# Redesigning a minibinder for an RsbRD N-terminal domain protein

The target is an RsbT co-antagonist protein RsbRD N-terminal domain-containing protein from Pseudomonadota.

Target sequence: MRFDSHEWRQERNRKLREWVQDDDAVELILAWSDAAEFFDDVVDRDKVIPYEKTARVLFNAFTEVPINPFFERFKYQLIPVLITGINAWLDSNELEKGTQNDRVFSYVMRDYYMEIVPFVVYLTRGKKVMRQLSIEIREFFTHHEDLSQYLGELNRRNGS

Starting binder: MSKKNKEELKKAYKKSFRKIAAYINEAFIDLFFFFDELVDELFKAPKKDVLNFGKALIELLEEYGEEFGVDVEEVKKALKKVEKD

Backbone model:
Amino acid sequence: MRFDSHEWRQERNRKLREWVQDDDAVELILAWSDAAEFFDDVVDRDKVIPYEKTARVLFNAFTEVPINPFFERFKYQLIPVLITGINAWLDSNELEKGTQNDRVFSYVMRDYYMEIVPFVVYLTRGKKVMRQLSIEIREFFTHHEDLSQYLGELNRRNGS
Amino acid sequence: MSKKNKEELKKAYKKSFRKIAAYINEAFIDLFFFFDELVDELFKAPKKDVLNFGKALIELLEEYGEEFGVDVEEVKKALKKVEKD
Repeated sequence: MRFDSHEWRQERNRKLREWVQDDDAVELILAWSDAAEFFDDVVDRDKVIPYEKTARVLFNAFTEVPINPFFERFKYQLIPVLITGINAWLDSNELEKGTQNDRVFSYVMRDYYMEIVPFVVYLTRGKKVMRQLSIEIREFFTHHEDLSQYLGELNRRNGS
Repeated sequence: MSKKNKEELKKAYKKSFRKIAAYINEAFIDLFFFFDELVDELFKAPKKDVLNFGKALIELLEEYGEEFGVDVEEVKKALKKVEKD
């Protein structure tokens, strides 16, 4: 199953409902995931970004997310996690241009924005459930390329 | 796009985001400070994607701009300058 395929998105949505068991929390995670995908597409620079995707991301960020009841309830706990995810993603984009060691760190950090998912499970279902599910969640949202494939792609793209 | 017009448009996007954040609620202010860096990344993209972002932002502002306190005509003017480059 290819990352970001229609099939992957259907499985993502099914898994999120199963893991999180709160519809408002799932809606928040989906809006966050769409925003992250949009900015990843921006950085790739070789993709055509449909207008409708851009418009949906902006609409969600400035209307749907702020009024989401789960976000309203937990915003002071959620926002720090979102901030660290954005910073990790920004750093990963710079590390991709660095040494081989930097590119290994980029591989881990580029998907850190989805740390919000295990944290949401903690908020909805408690620490025990989060601890039971967290590895499965991380494995699902990790870029589907293995490390060697990722480094090979970066070395071709950056001339290293 | 000319360097002057590019920087003017970038400032308009960042200003819009800060005003929207201030309207929504205090909790979003810290999160939206990091949107400056996301806008910086956006402006590394091809001109078409930068302009499409602005058109989508204008669409949102035409519906909600008065509530957000954002001058949509300022954004439109800056975007038109880049379109003509």

All structures and outcomes here come from computed models and comparisons between them, not from measurements.

## I20→N + A56→E

Problem: How does the starting binder respond to I20→N in helix 1 plus A56→E in helix 3?

Solution: The pair is predicted to diminish binding sharply and is dropped. Originally, I20 rests on target F62, and A56 against target Y51, T54 and A55. The variant cannot be placed reliably, but polar side chains may suit these largely nonpolar spots poorly.

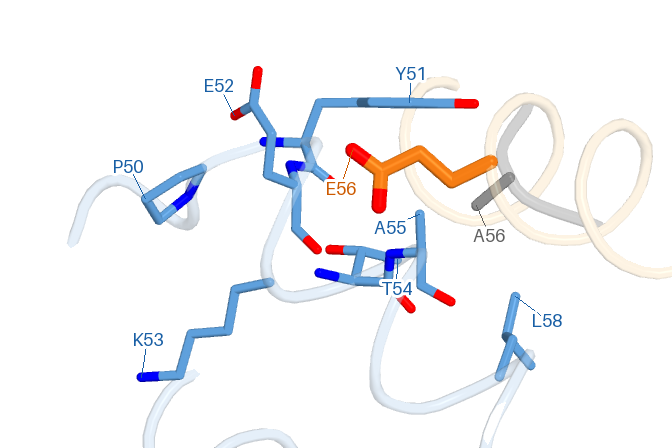
A56→E overlaid on the earlier pose, with the old side chain gray, the new one orange, and target residues, including Y51, T54 and A55, blue. In every panel, a dashed line is a polar contact in that particular model; a bond that most other predictions lack is treated as absent in the text.

## L31→W + D49→L

Problem: What follows from L31→W in helix 2 plus D49→L in helix 3?

Solution: Predicted binding falls steeply, so the starting design remains the current lead. L31 touched target I79, and D49 target I49. No dependable pose emerges to show which change is responsible.

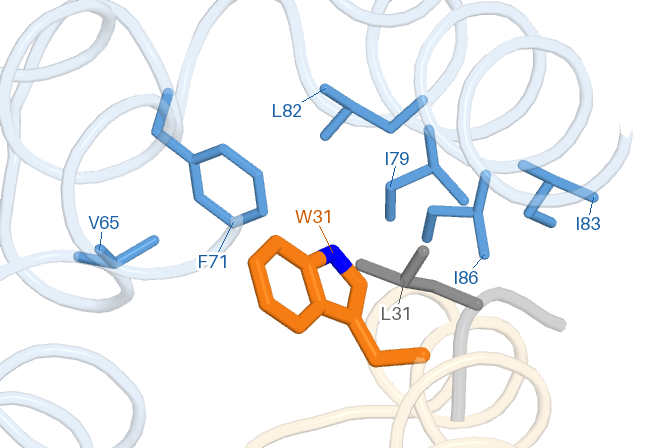
L31→W near target I79, L82 and I83.

## A27→S + K44→E

Problem: Does A27→S + K44→E, at opposite ends of helix 2, help or hurt?

Solution: It is predicted to boost binding and becomes the current lead. S27 keeps alanine's contact with target Y76 but loses target K75. E44, like the lysine, makes a backbone hydrogen bond to target R45. Removing a positive charge beside that arginine plausibly relieves repulsion, though neither change is tested alone.

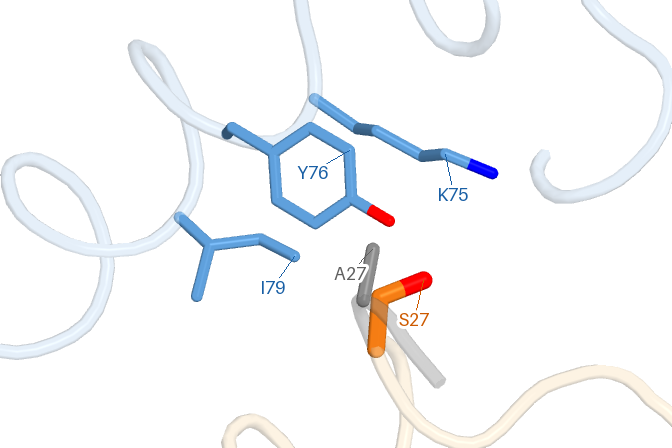
A27→S beside target K75, Y76 and I79.

## D49→N

Problem: What does D49→N do by itself?

Solution: A boost in binding is predicted, and the change is kept. D49 hydrogen-bonds to the backbone of target I49; N49 also bonds to that of target K47. Its amide can donate as well as accept hydrogen bonds, which probably suits this target loop.

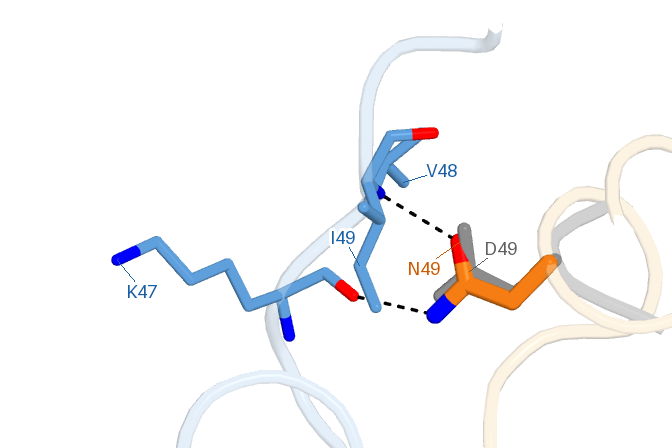
D49→N against target K47, V48 and I49.

## N25→D + K48→E

Problem: How do two acidic replacements, N25→D + K48→E, fare?

Solution: Together they boost predicted binding and join the current lead. In the loop before helix 2, N25 only grazed target E72 and K75, whereas D25 forms a salt bridge with that lysine. Binder position 48 touches target V48 either way. The new charge pair seems the likelier contributor, but is not isolated.

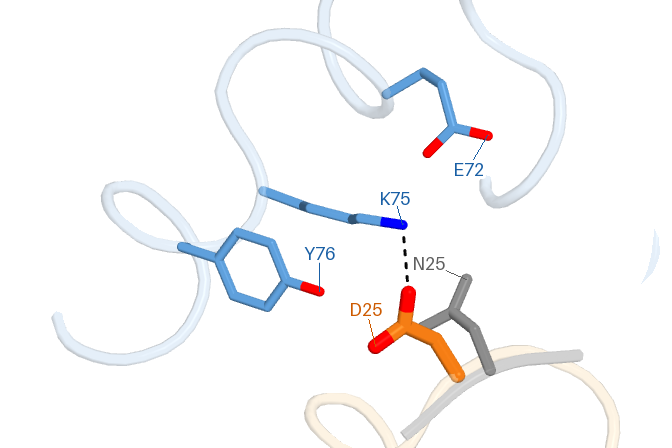
N25→D near target E72, K75 and Y76.

## E41→W + E59→P

Problem: What is the effect of E41→W in helix 2 plus E59→P in helix 3?

Solution: Predicted binding is about the same, and neither is adopted. W41 still touches target V43 but gives up the salt bridge to target R45. P59 loses the hydrogen bond to target Y51. The contacts do not explain why these losses are tolerated.

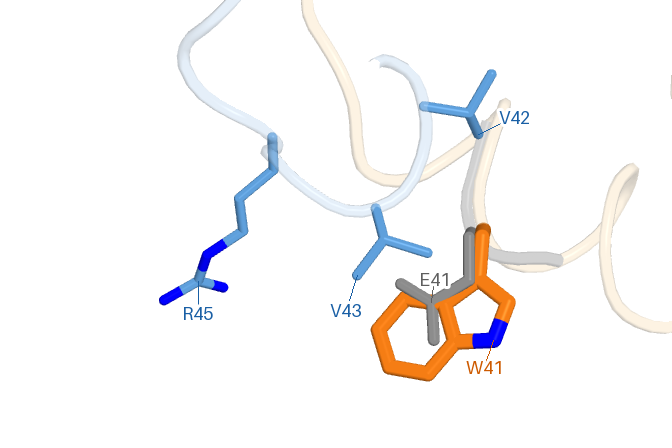
E41→W beside target V42, V43 and R45.

## F33→W

Problem: Does F33→W, a larger ring on helix 2, alter anything?

Solution: It leaves modelled binding essentially unchanged, so F33 stays. Neither ring touches the target consistently, which probably explains the indifference.

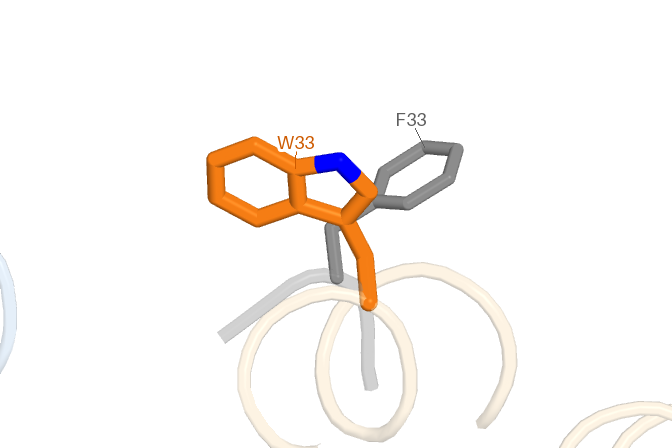
F33→W, with no target residue near enough to draw.

## D25→A + A56→L

Problem: Where does D25→A + A56→L take the current lead?

Solution: This variant is predicted to diminish binding greatly and is discarded. A25 forfeits the salt bridge to target K75. L56 keeps alanine's neighbours and reaches target L58, while binder F32 and F35 lose target F62. The lost charge, extra bulk shifting the helices, or both could be responsible.

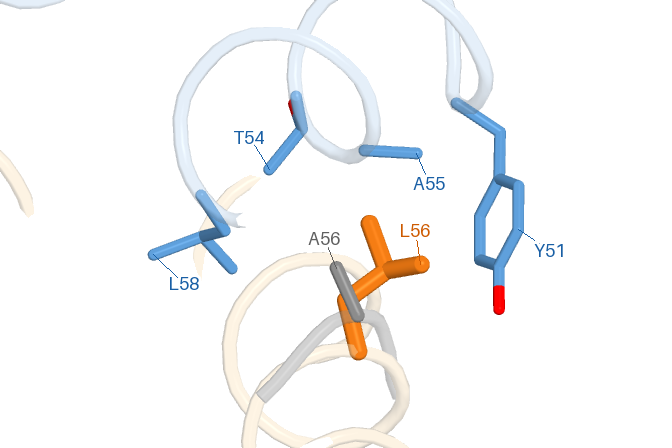
A56→L among target Y51, T54, A55 and L58.

## F34→Y + A45→G + L60→Y

Problem: What happens with F34→Y + A45→G + L60→Y, spanning helices 2 and 3 and their connecting loop?

Solution: The trio is predicted to boost binding and is carried forward. Y34 lies on target I83, I86 and L90, as phenylalanine did. G45 only brushes target R45 and may let the loop turn more easily. Y60 retains leucine's contacts with target F59 and F62 and adds a hydrogen bond to target T63. This variant cannot separate their contributions.

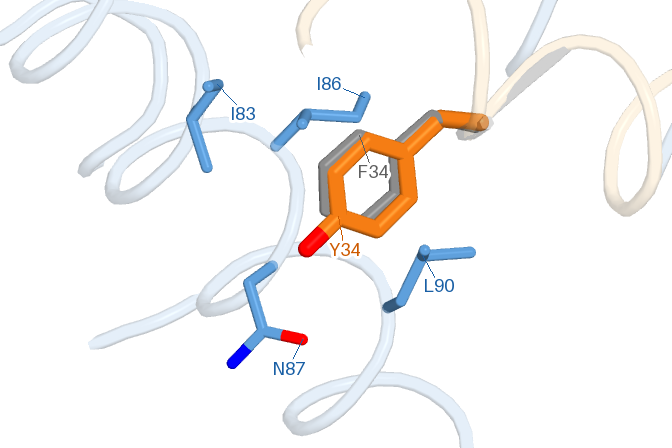
F34→Y beside target I83, I86, N87 and L90.

## F33→W + G45→A

Problem: How does F33→W behave when paired with G45→A?

Solution: Binding is predicted to diminish, so the current lead stands. W33 again makes no lasting contact, A45 skims target V42 and R45, and binder P46 loses target V48. Since F33→W was neutral earlier, the loss of glycine's flexibility is the likely cause.

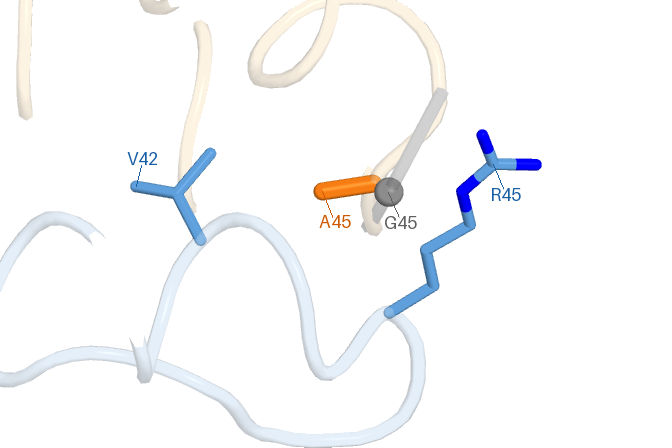
G45→A near target V42 and R45.

## F28→L

Problem: What comes of F28→L, early in helix 2?

Solution: Computed binding holds roughly steady, and F28 is retained. Leucine keeps the contact with target F71 but not target P66, suggesting that a smaller hydrophobic side chain suffices.

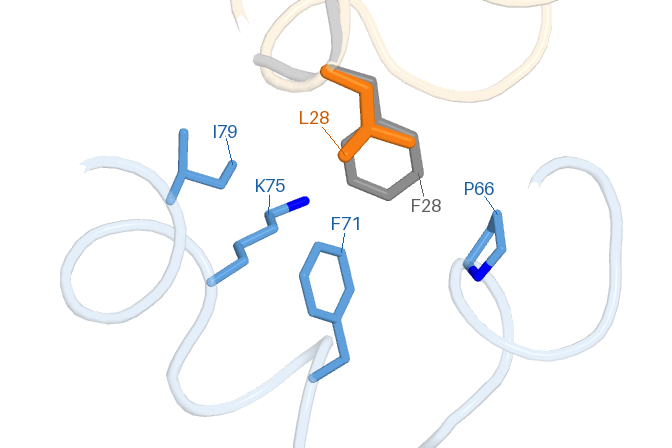
F28→L near target P66 and F71.

## D30→Y + G45→A

Problem: Which way does D30→Y in helix 2, together with G45→A, move the design?

Solution: The combination diminishes predicted binding and is set aside. D30 hardly reached target I83, while Y30 meets target W32, A35 and L82. However, with alanine at 45, binder P46 again loses target V48. The loop change may outweigh whatever tyrosine adds.

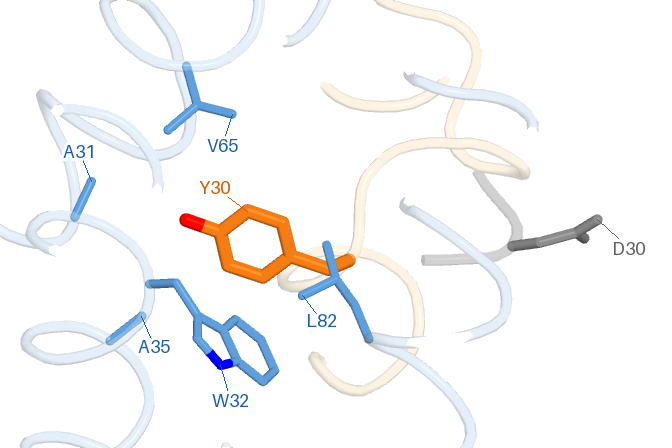
D30→Y near target W32, A35 and L82, with the old binder overlaid on the new pose.

## N49→F + N52→W

Problem: How does helix 3 take the aromatic pair N49→F + N52→W?

Solution: A large drop in binding is predicted, and both asparagines stay. N49 bonded to the backbone of target K47 and I49, and N52 leaned on target Y51. The variant has no trustworthy pose, but phenylalanine's side chain cannot make those bonds, and either ring might crowd the site.

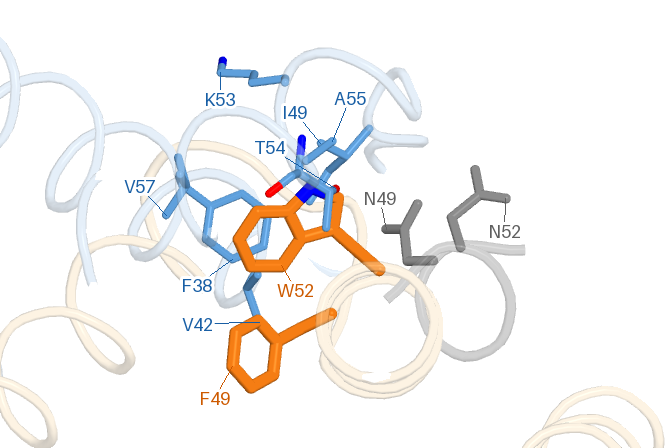
N49→F + N52→W overlaid on the earlier pose, near target F38, I49 and T54.

## I20→F + E41→F

Problem: What do two phenylalanines, I20→F + E41→F, bring?

Solution: They are predicted to diminish binding and are not kept. F20 still meets target F62, but binder I24 no longer does. F41 trades the salt bridge with target R45 for contacts with target F39 and L90, while binder E44 takes over the bridge. Because an earlier variant tolerated W41, suspicion leans toward F20.

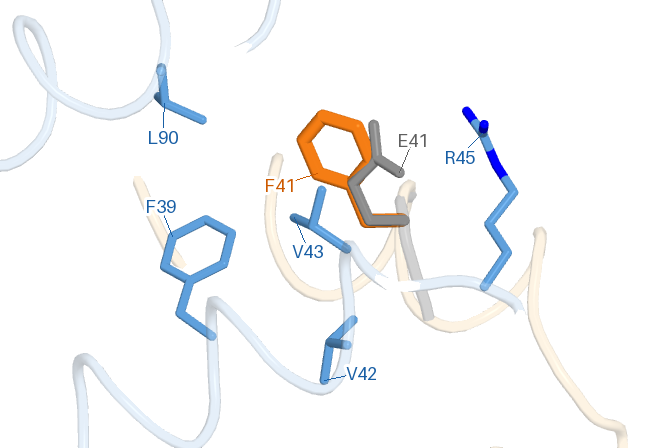
E41→F among target F39, V43, R45 and L90.

## F32→I + A56→S

Problem: What results from F32→I in helix 2 plus A56→S?

Solution: Modelled binding diminishes, leaving the current lead in place. I32 loses the ring's contact with target A61. S56 keeps target Y51 and A55 but loses target T54. Poorer packing at either site could account for this.

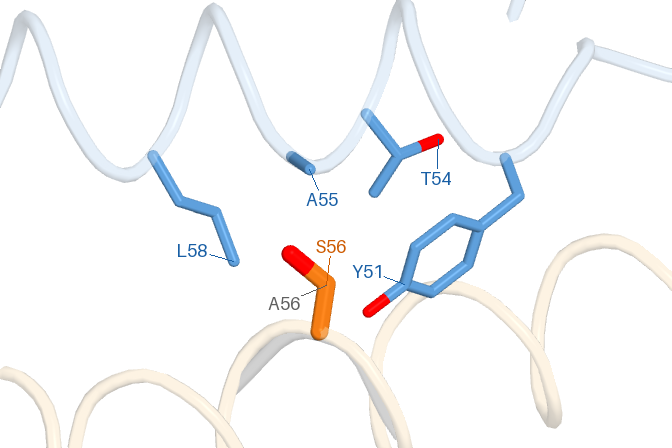
A56→S beside target Y51, T54 and A55.

## A56→G + Y64→R

Problem: How does A56→G + Y64→R, both in helix 3, compare?

Solution: It is predicted to diminish binding and is passed over. Lacking alanine's methyl group, G56 scarcely reaches target Y51, T54 and A55, and may loosen the helix. R64 exchanges tyrosine's contact with target F59 for hydrogen bonds to target T63 and the target F62 backbone, which apparently do not compensate.

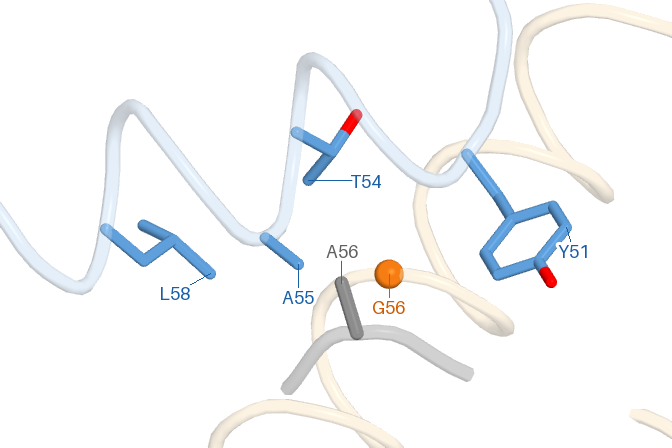
A56→G near target Y51, T54, A55 and L58.

## The resulting design

The best design overall carries N25→D + A27→S + F34→Y + K44→E + A45→G + K48→E + D49→N + L60→Y, which together are predicted to boost binding greatly over the start.

Final sequence: MSKKNKEELKKAYKKSFRKIAAYIDESFIDLFFYFDELVDELFEGPKENVLNFGKALIEYLEEYGEEFGVDVEEVKKALKKVEKD

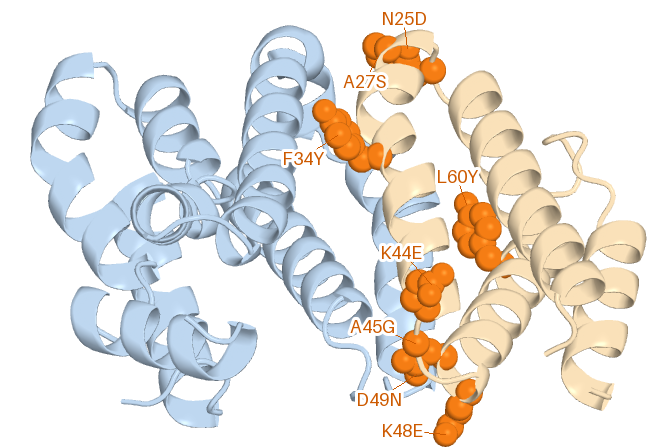
The final complex, with the target pale blue, the binder pale orange and changed side chains as orange spheres.

## What this target wants

The predictions favor a hydrophobic core. Binder F17, I20 and I24 gather on target F62, L38 and F53 meet target F38, and L31 and Y34 follow the target helix from L82 to L90. Binder position 28 accepts phenylalanine or leucine, and Y60 combines packing with a hydrogen bond.

Around that core, they favor matched polar groups. Binder N49, bonding to the target's loop backbone, is the only gain shown by a single change. Acidic binder residues at 25 and 44, facing target K75 and R45, and glycine at 45 are supported by combined changes.

The models argue for keeping alanine at binder position 56, since every replacement, larger or smaller, came in a poorer variant, though always with a second change. With the same caveat, avoid hydrophobic residues at 49, tryptophan at 31 or 52, and replacing I20. Extra contacts alone do not ensure stronger predicted binding.